# Reshaping a minibinder against EthD

The target is the ethyl tert-butyl ether degradation protein EthD, from Pseudomonadota.

Target sequence: MIKMTLLIVRKAGTSFDEFKDYWVNKHLPIVQAVPEVAQYSRRYVQQYNTRSSPDHTPAAQFDGIAEAWFDSLEDALALVNSDNWINIIKKDDLNFLDVARTQMMLSEEKTFD

Starting minibinder: MRRRRRRLTPADEALLAELRRELREFLDEDQVAIILDILKKQGGAIEQYARYVRRWARRKRRQRRR

Co-folded model of the target and the binder:
Amino acid sequence: MIKMTLLIVRKAGTSFDEFKDYWVNKHLPIVQAVPEVAQYSRRYVQQYNTRSSPDHTPAAQFDGIAEAWFDSLEDALALVNSDNWINIIKKDDLNFLDVARTQMMLSEEKTFD
Amino acid sequence: MRRRRRRLTPADEALLAELRRELREFLDEDQVAIILDILKKQGGAIEQYARYVRRWARRKRRQRRR
Repeated sequence: MIKMTLLIVRKAGTSFDEFKDYWVNKHLPIVQAVPEVAQYSRRYVQQYNTRSSPDHTPAAQFDGIAEAWFDSLEDALALVNSDNWINIIKKDDLNFLDVARTQMMLSEEKTFD
Repeated sequence: MRRRRRRLTPADEALLAELRRELREFLDEDQVAIILDILKKQGGAIEQYARYVRRWARRKRRQRRR
């Protein structure tokens, strides 16, 4: 199982509430219309930083995390290299993300009981 | 070159028109147009992919009723 993790920094000049609103209410329906998303990904989760952390641990510098699961690295790469990903999804990212500071990790996932 | 898809059926056109109305409750015309253009390109699979977008709209409407 491969997980895609997007470590998201919001677009400069947007409030945290504006960022969350655009992501779930404007960006998400566009993502869900893209056929490669349904074809290759199995699950999708949005995380919004609570902006809370214990004093002994530095807070994350990211505003949110997107997570998606894939059966293989090939499927994950097929999505992120698709024309719809590049020309529709990433284009819409410019409306609410700092694209220069937002990072992606494709990782192997293991679960321990 | 992409092979040309078959024409939209009357059922597909009805589905897209209904979805347009549902999405316009929450999205502006430009955003709705992007979504519908993506779906129109799916040919015989339009209903399959429209289901994901409609699920978002239903969830959004439920949240508004709380």

Every structure and outcome described here is computed, with nothing measured at the bench.

## Helix 2 and the loop before it

The first candidate makes two mutations in the binder, L27→R in the loop and Q31→E in helix 2. Both original residues rest against target K26, and L27 also touches target P29. Predicted binding is reduced, and the complex has no reliable modelled arrangement. Arginine may be repelled by the target lysine, but the two effects cannot be separated. The starting design remains the current lead.

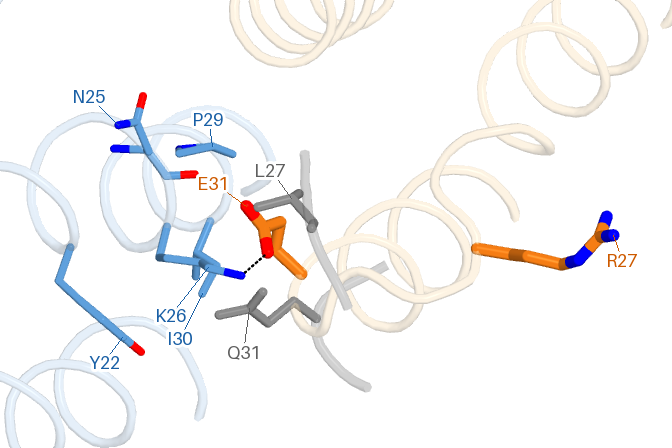
Binder mutations Q31→E and L27→R near target K26, P29 and I30, with old side chains in gray, new ones in orange and target residues in blue. Dashes in these pictures mark polar contacts in a single prediction; the discussion ignores those that don't recur across predictions.

Next, Q31→H alone replaces the glutamine that lies against target K26. Predicted affinity is higher, and this becomes the current lead. Histidine keeps that contact and adds target I30, which binder I34 now touches too. The flat ring probably covers this partly nonpolar patch better than glutamine does.

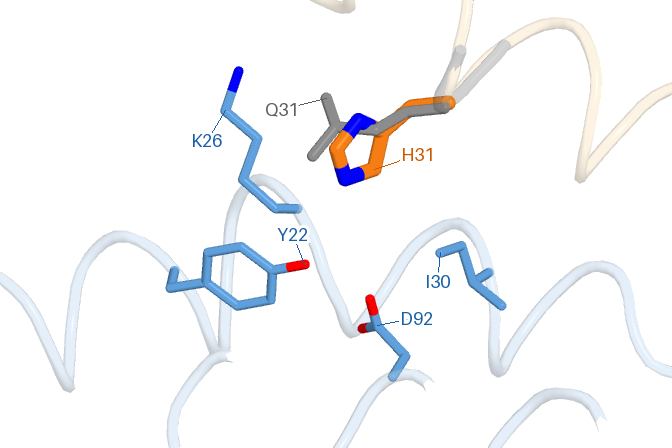
Q31→H with target Y22, K26, I30 and D92.

Farther along helix 2, I38→Y changes an isoleucine nestled among target A33, V34 and I88. Computed binding goes down sharply, leaving no credible pose. The likely reason is that this hydrophobic spot suits a compact side chain, and tyrosine is too bulky.

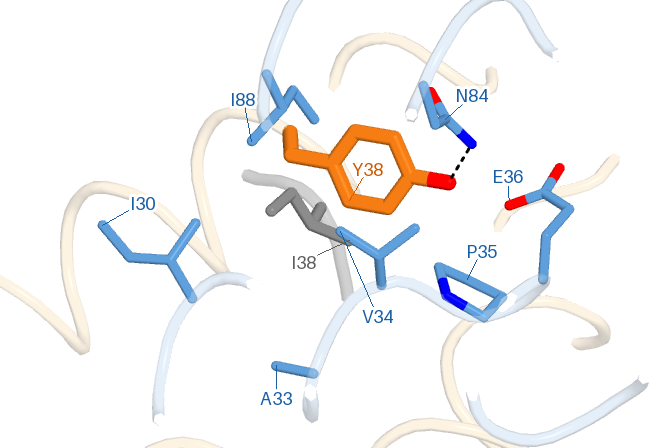
I38→Y among target residues including A33, V34 and I88.

Another candidate pairs H31→F, at the histidine touching target K26 and I30, with Y49→E, at a helix 3 tyrosine lying on target P35 and A38. It underperforms the current lead in silico and cannot be placed on the target with confidence. Losing histidine's polar atoms could matter, as could putting a charge against two nonpolar residues.

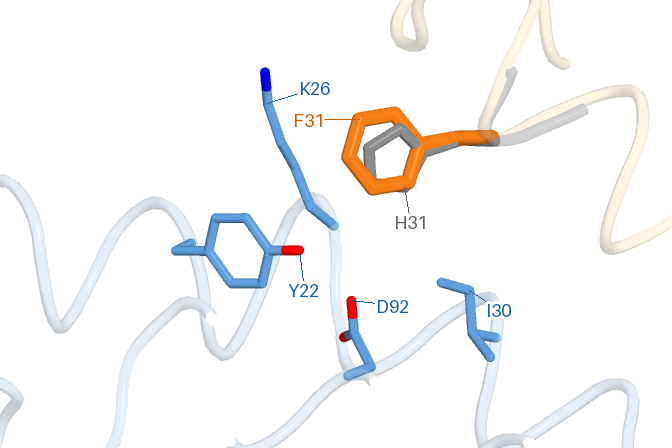
H31→F beside target Y22, K26, I30 and D92.

## Helix 3 and its partners across the binding face

H31→Q, K40→R and Y49→F arrive together. Binder H31 meets target K26 and I30, binder Y49 meets target P35 and A38, and K40 in helix 2 has no lasting target contact. Predicted affinity is lower, with no dependable pose to inspect. Undoing the earlier gain at position 31 may be explanation enough, so this says little about the tyrosine's hydroxyl.

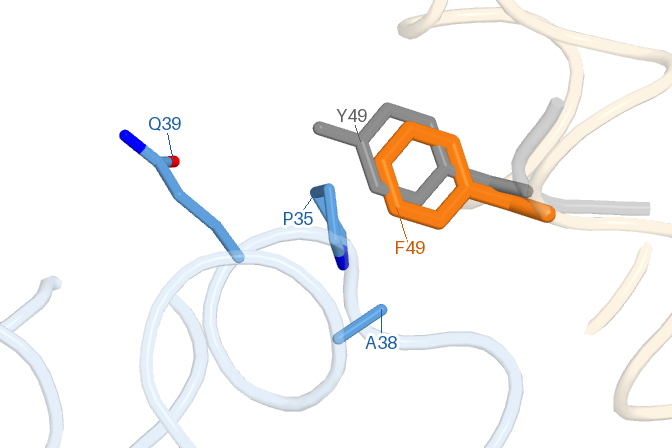
Y49→F next to target P35, A38 and Q39.

R2→A, near the binder's N terminus, comes with E47→P, early in helix 3. Neither original residue has a steady partner on the target. Predicted binding is improved, and both mutations join the current lead.

The new residues also stay off the target, but binder Y49 shifts from target P35 and A38 to Q32 and A33, and forms a hydrogen bond to the backbone of target P29. Binder V53 loses touch with target A33. Proline often fits the first turn of a helix and might adjust how helix 3 sits, though neither mutation is tested alone.

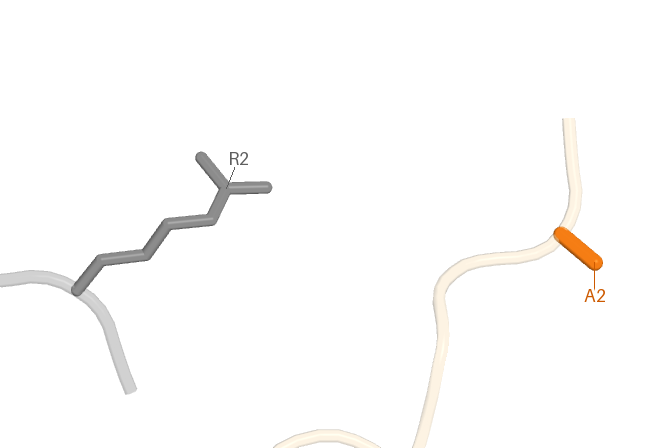
R2→A, with the old binder laid onto the new pose and no target residue close enough to draw.

The next candidate combines L27→G, L39→I and Y52→M. In the current lead, the loop's L27 leans on target K26 and P29, L39 in helix 2 grazes target A33, and Y52 in helix 3 covers target P29 and Q32. Predicted affinity is much lower, and no convincing complex emerges. Removing a leucine side chain and an aromatic ring plausibly uncovers target P29, while glycine may also loosen the loop.

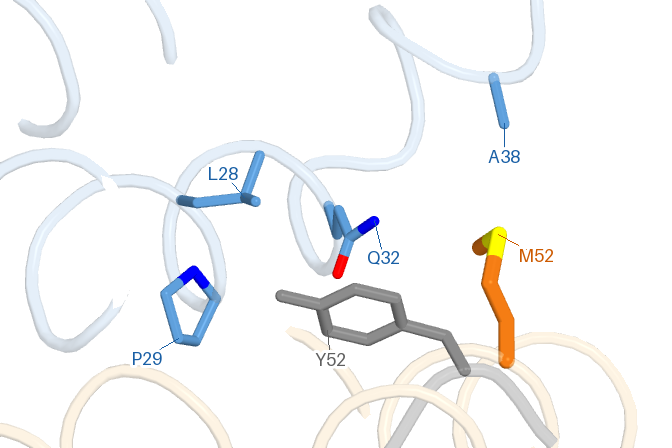
Y52→M with target L28, P29, Q32 and A38.

Y52→F changes that same tyrosine, alongside Q42→V and K60→M. Q42 in helix 2 touches target P35, and K60 in helix 3 touches target N25. Predicted binding is essentially unchanged, so none of the three is kept. Valine and methionine preserve the old contacts, while phenylalanine holds target P29 and Q32 and adds L28. This suggests that the hydroxyl at position 52 is dispensable.

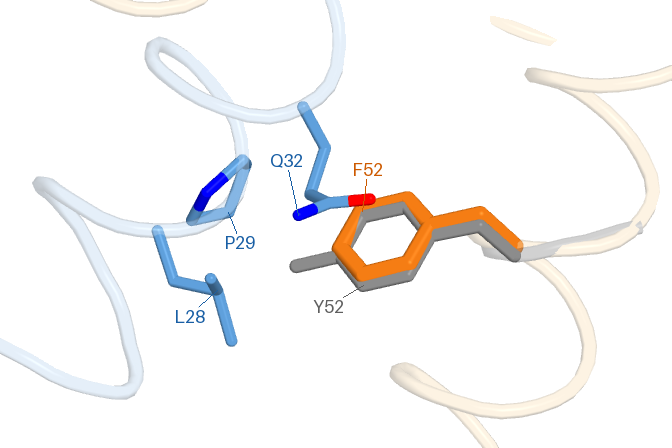
Y52→F against target L28, P29 and Q32.

## Around target P29 and P35

Helix 2 now takes H31→L, I35→F and Q42→Y. By this stage, binder H31 hydrogen-bonds to target Y22 and sits against Y22, K26 and I30. Binder I35 rests on target P29 and I30, and binder Q42 on target P35. Computed binding goes down, and the binder's placement becomes uncertain. Leucine cannot make histidine's hydrogen bond, and the new rings may crowd the helix against the target.

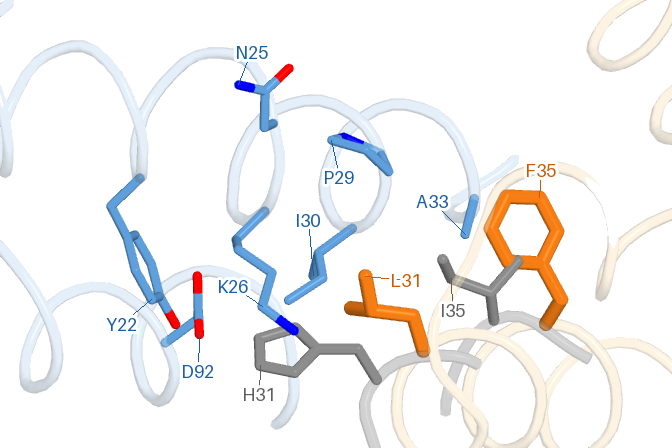
H31→L and I35→F near target Y22, K26, P29 and I30.

L27→Q, Q42→V and K60→L alter the binder's contacts with target K26 and P29, with P35, and with N25, respectively. The candidate underperforms by a wide margin in silico and yields no trustworthy pose. Since valine at 42 and a nonpolar residue at 60 are tolerated in an earlier combination, suspicion falls on the loss of the loop leucine, although it is not isolated here.

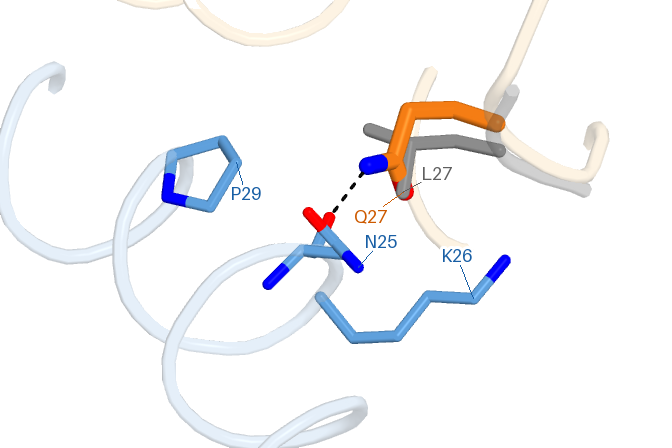
L27→Q beside target N25, K26 and P29.

## In and around the hydrophobic patch

A57→I enlarges a helix 3 alanine that makes no regular contact with the target. Computed binding goes up, giving a new current lead. The isoleucine stays off the target as well, yet its neighbours rearrange. Binder Y49 returns to target P35 and A38, giving up its backbone hydrogen bond and its contacts with target Q32 and A33. Binder Y52 gains target A38, and binder V53 regains target A33. The extra bulk may change how the binder's own helices fit together.

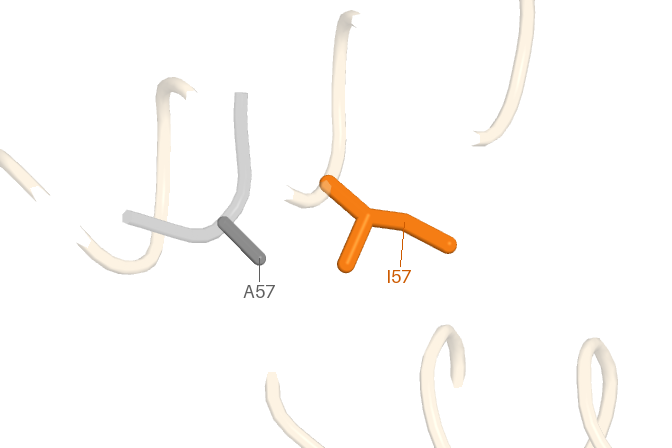
A57→I, with no target residue near enough to be drawn.

Back in helix 2, I38→F replaces the isoleucine that meets target A33, V34 and I88. Predicted binding is greatly reduced, with no well-defined complex. Phenylalanine and tyrosine both fare badly here, which points to the ring's size or shape more than to tyrosine's hydroxyl.

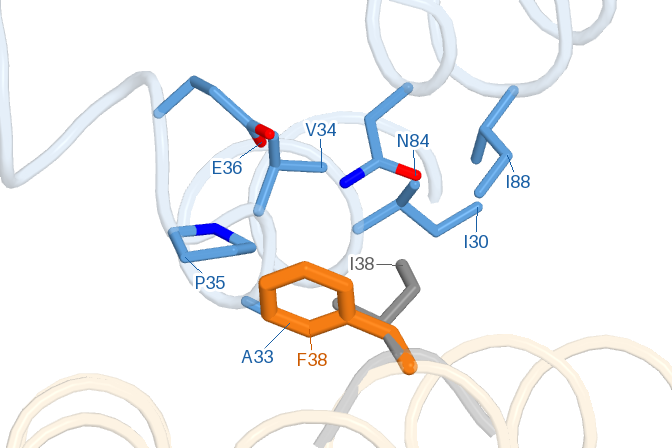
I38→F laid onto the earlier design's pose, near target A33, V34 and I88.

L36→I swaps a helix 2 leucine without a stable target contact for its isomer. Predicted affinity stays about level, and the current lead stands. Isoleucine does not engage the target either, consistent with a mild change outside the interface.

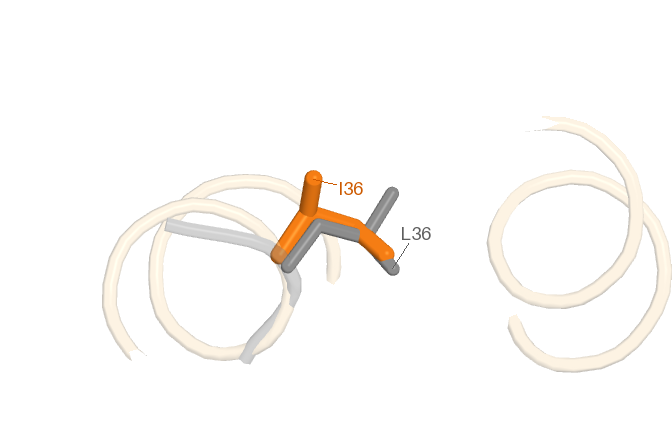
L36→I, with no target residue within drawing range.

I35→V and Y49→F each trim a binder side chain, the isoleucine on target P29 and I30 and the tyrosine on target P35 and A38. Computed binding goes down steeply, and no reliable pose remains. Valine may be too short to fill the space over target I30, or the hydroxyl at 49 may matter more than its contacts suggest. This pair cannot settle which.

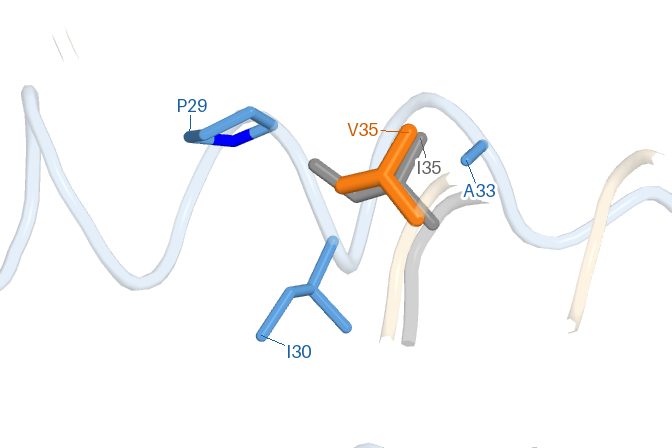
I35→V with target P29, I30 and A33.

## The rim of the interface and beyond

L36→I returns, now with R59→M in helix 3. Binder L36 has no consistent target partner, while R59 only brushes target V24 and L28. The pair outperforms the current lead in silico, and both are carried forward. Binder I36 still stays clear, and M59 just skims target V24. Because L36→I alone is neutral, methionine probably makes the difference, by itself or together with it. An uncharged chain may suit this nonpolar edge, but no new contact explains the gain.

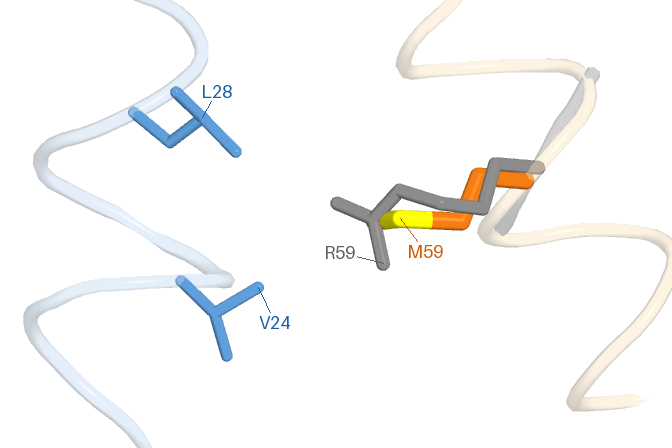
R59→M near target V24 and L28.

Q48→E puts a negative charge on helix 3, replacing a glutamine that does not steadily touch the target. Predicted binding shows no clear change, and the mutation is dropped. Glutamate finds no target partner either, which is presumably why its charge matters little.

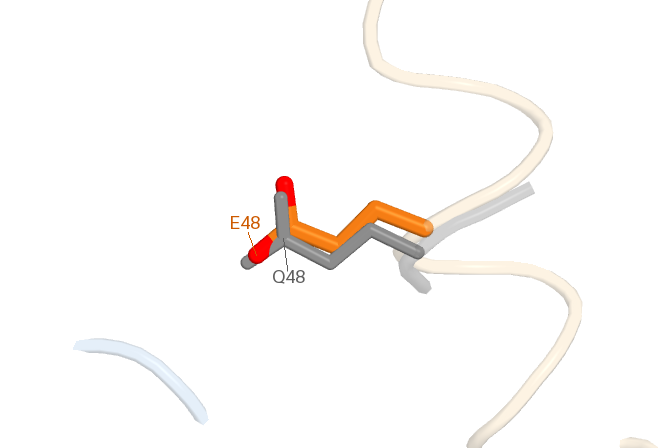
Q48→E, with no target residue close enough to show.

P10→A in helix 1, I46→A in helix 3 and R66→Q at the C terminus all change binder residues without persistent target contacts. Predicted affinity is higher, so all three enter the current lead. None of the replacements engages the target, but target A33 trades its contact with binder I35 for one with binder L39. A subtle repositioning is possible, though the contacts reveal neither the cause nor the mutation responsible.

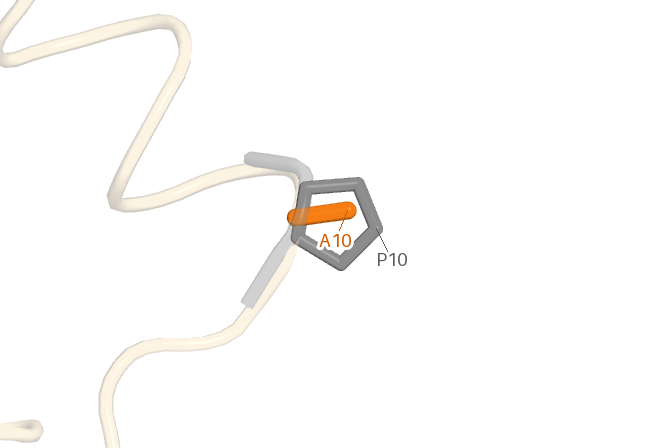
P10→A, with no target residue near enough to appear.

Q42→A and Y49→D change two binder residues that share target P35, with the tyrosine also reaching target A38. Predicted binding is reduced, and neither is kept. Alanine still touches target P35, whereas aspartate loses both of the tyrosine's contacts. The short, charged side chain at 49 is therefore the likelier cause, in keeping with the earlier candidate carrying glutamate there.

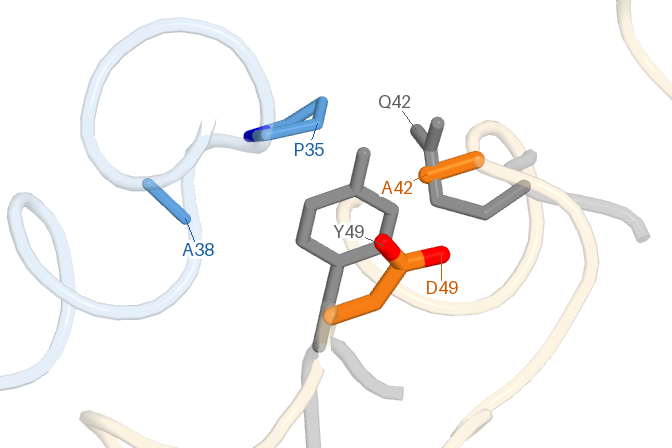
Y49→D and Q42→A beside target P35 and A38.

## The whole interface

The best design carries R2→A, P10→A, Q31→H, L36→I, I46→A, E47→P, A57→I, R59→M and R66→Q. It far outperforms the starting design in silico, and its interface is predicted with confidence.

Final sequence: MARRRRRLTAADEALLAELRRELREFLDEDHVAIIIDILKKQGGAAPQYARYVRRWIRMKRRQRRQ

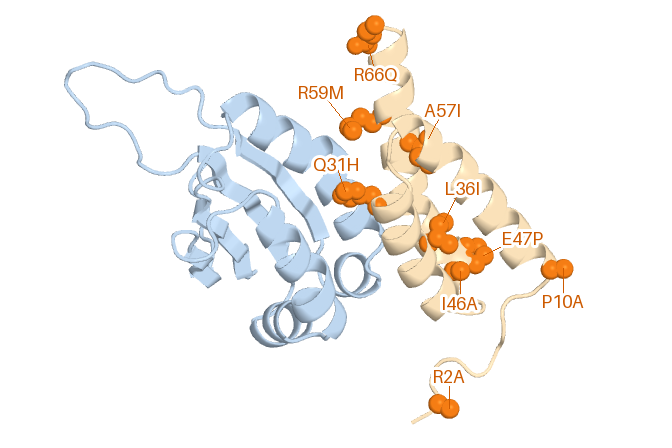
The final complex, with the target in pale blue, the binder in pale orange and side chains that differ from the start as orange spheres.

The predictions favor a largely hydrophobic face laid along the target's stretch from Y22 to A38. At its centre are aliphatic binder residues: L27 on target K26 and P29, I34 on target I30, I35 on target P29 and I30, and I38 on target A33, V34 and I88. Binder L39 and V53 help cover target A33. At binder position 31, histidine is favored, offering both a ring and a hydrogen bond to target Y22.

Helix 3 supplies the aromatics, with Y49 on target P35 and A38 and Y52 on target Q32 and A38. Binder W56, never mutated here, spans target N25, L28 and P29 and hydrogen-bonds to the backbone of target V24. Phenylalanine appears acceptable at binder position 52, and positions 42 and 60, facing target P35 and N25, seem to allow some variety.

The clearest thing to avoid is an aromatic ring at binder position 38. Combined mutations also argue, less firmly, against glycine or a polar residue at 27, resizing the isoleucine at 35, and replacing the tyrosine at 49, particularly with an acid. With that face preserved, the predictions favor exploring positions that scarcely meet the target, where most of the retained mutations lie.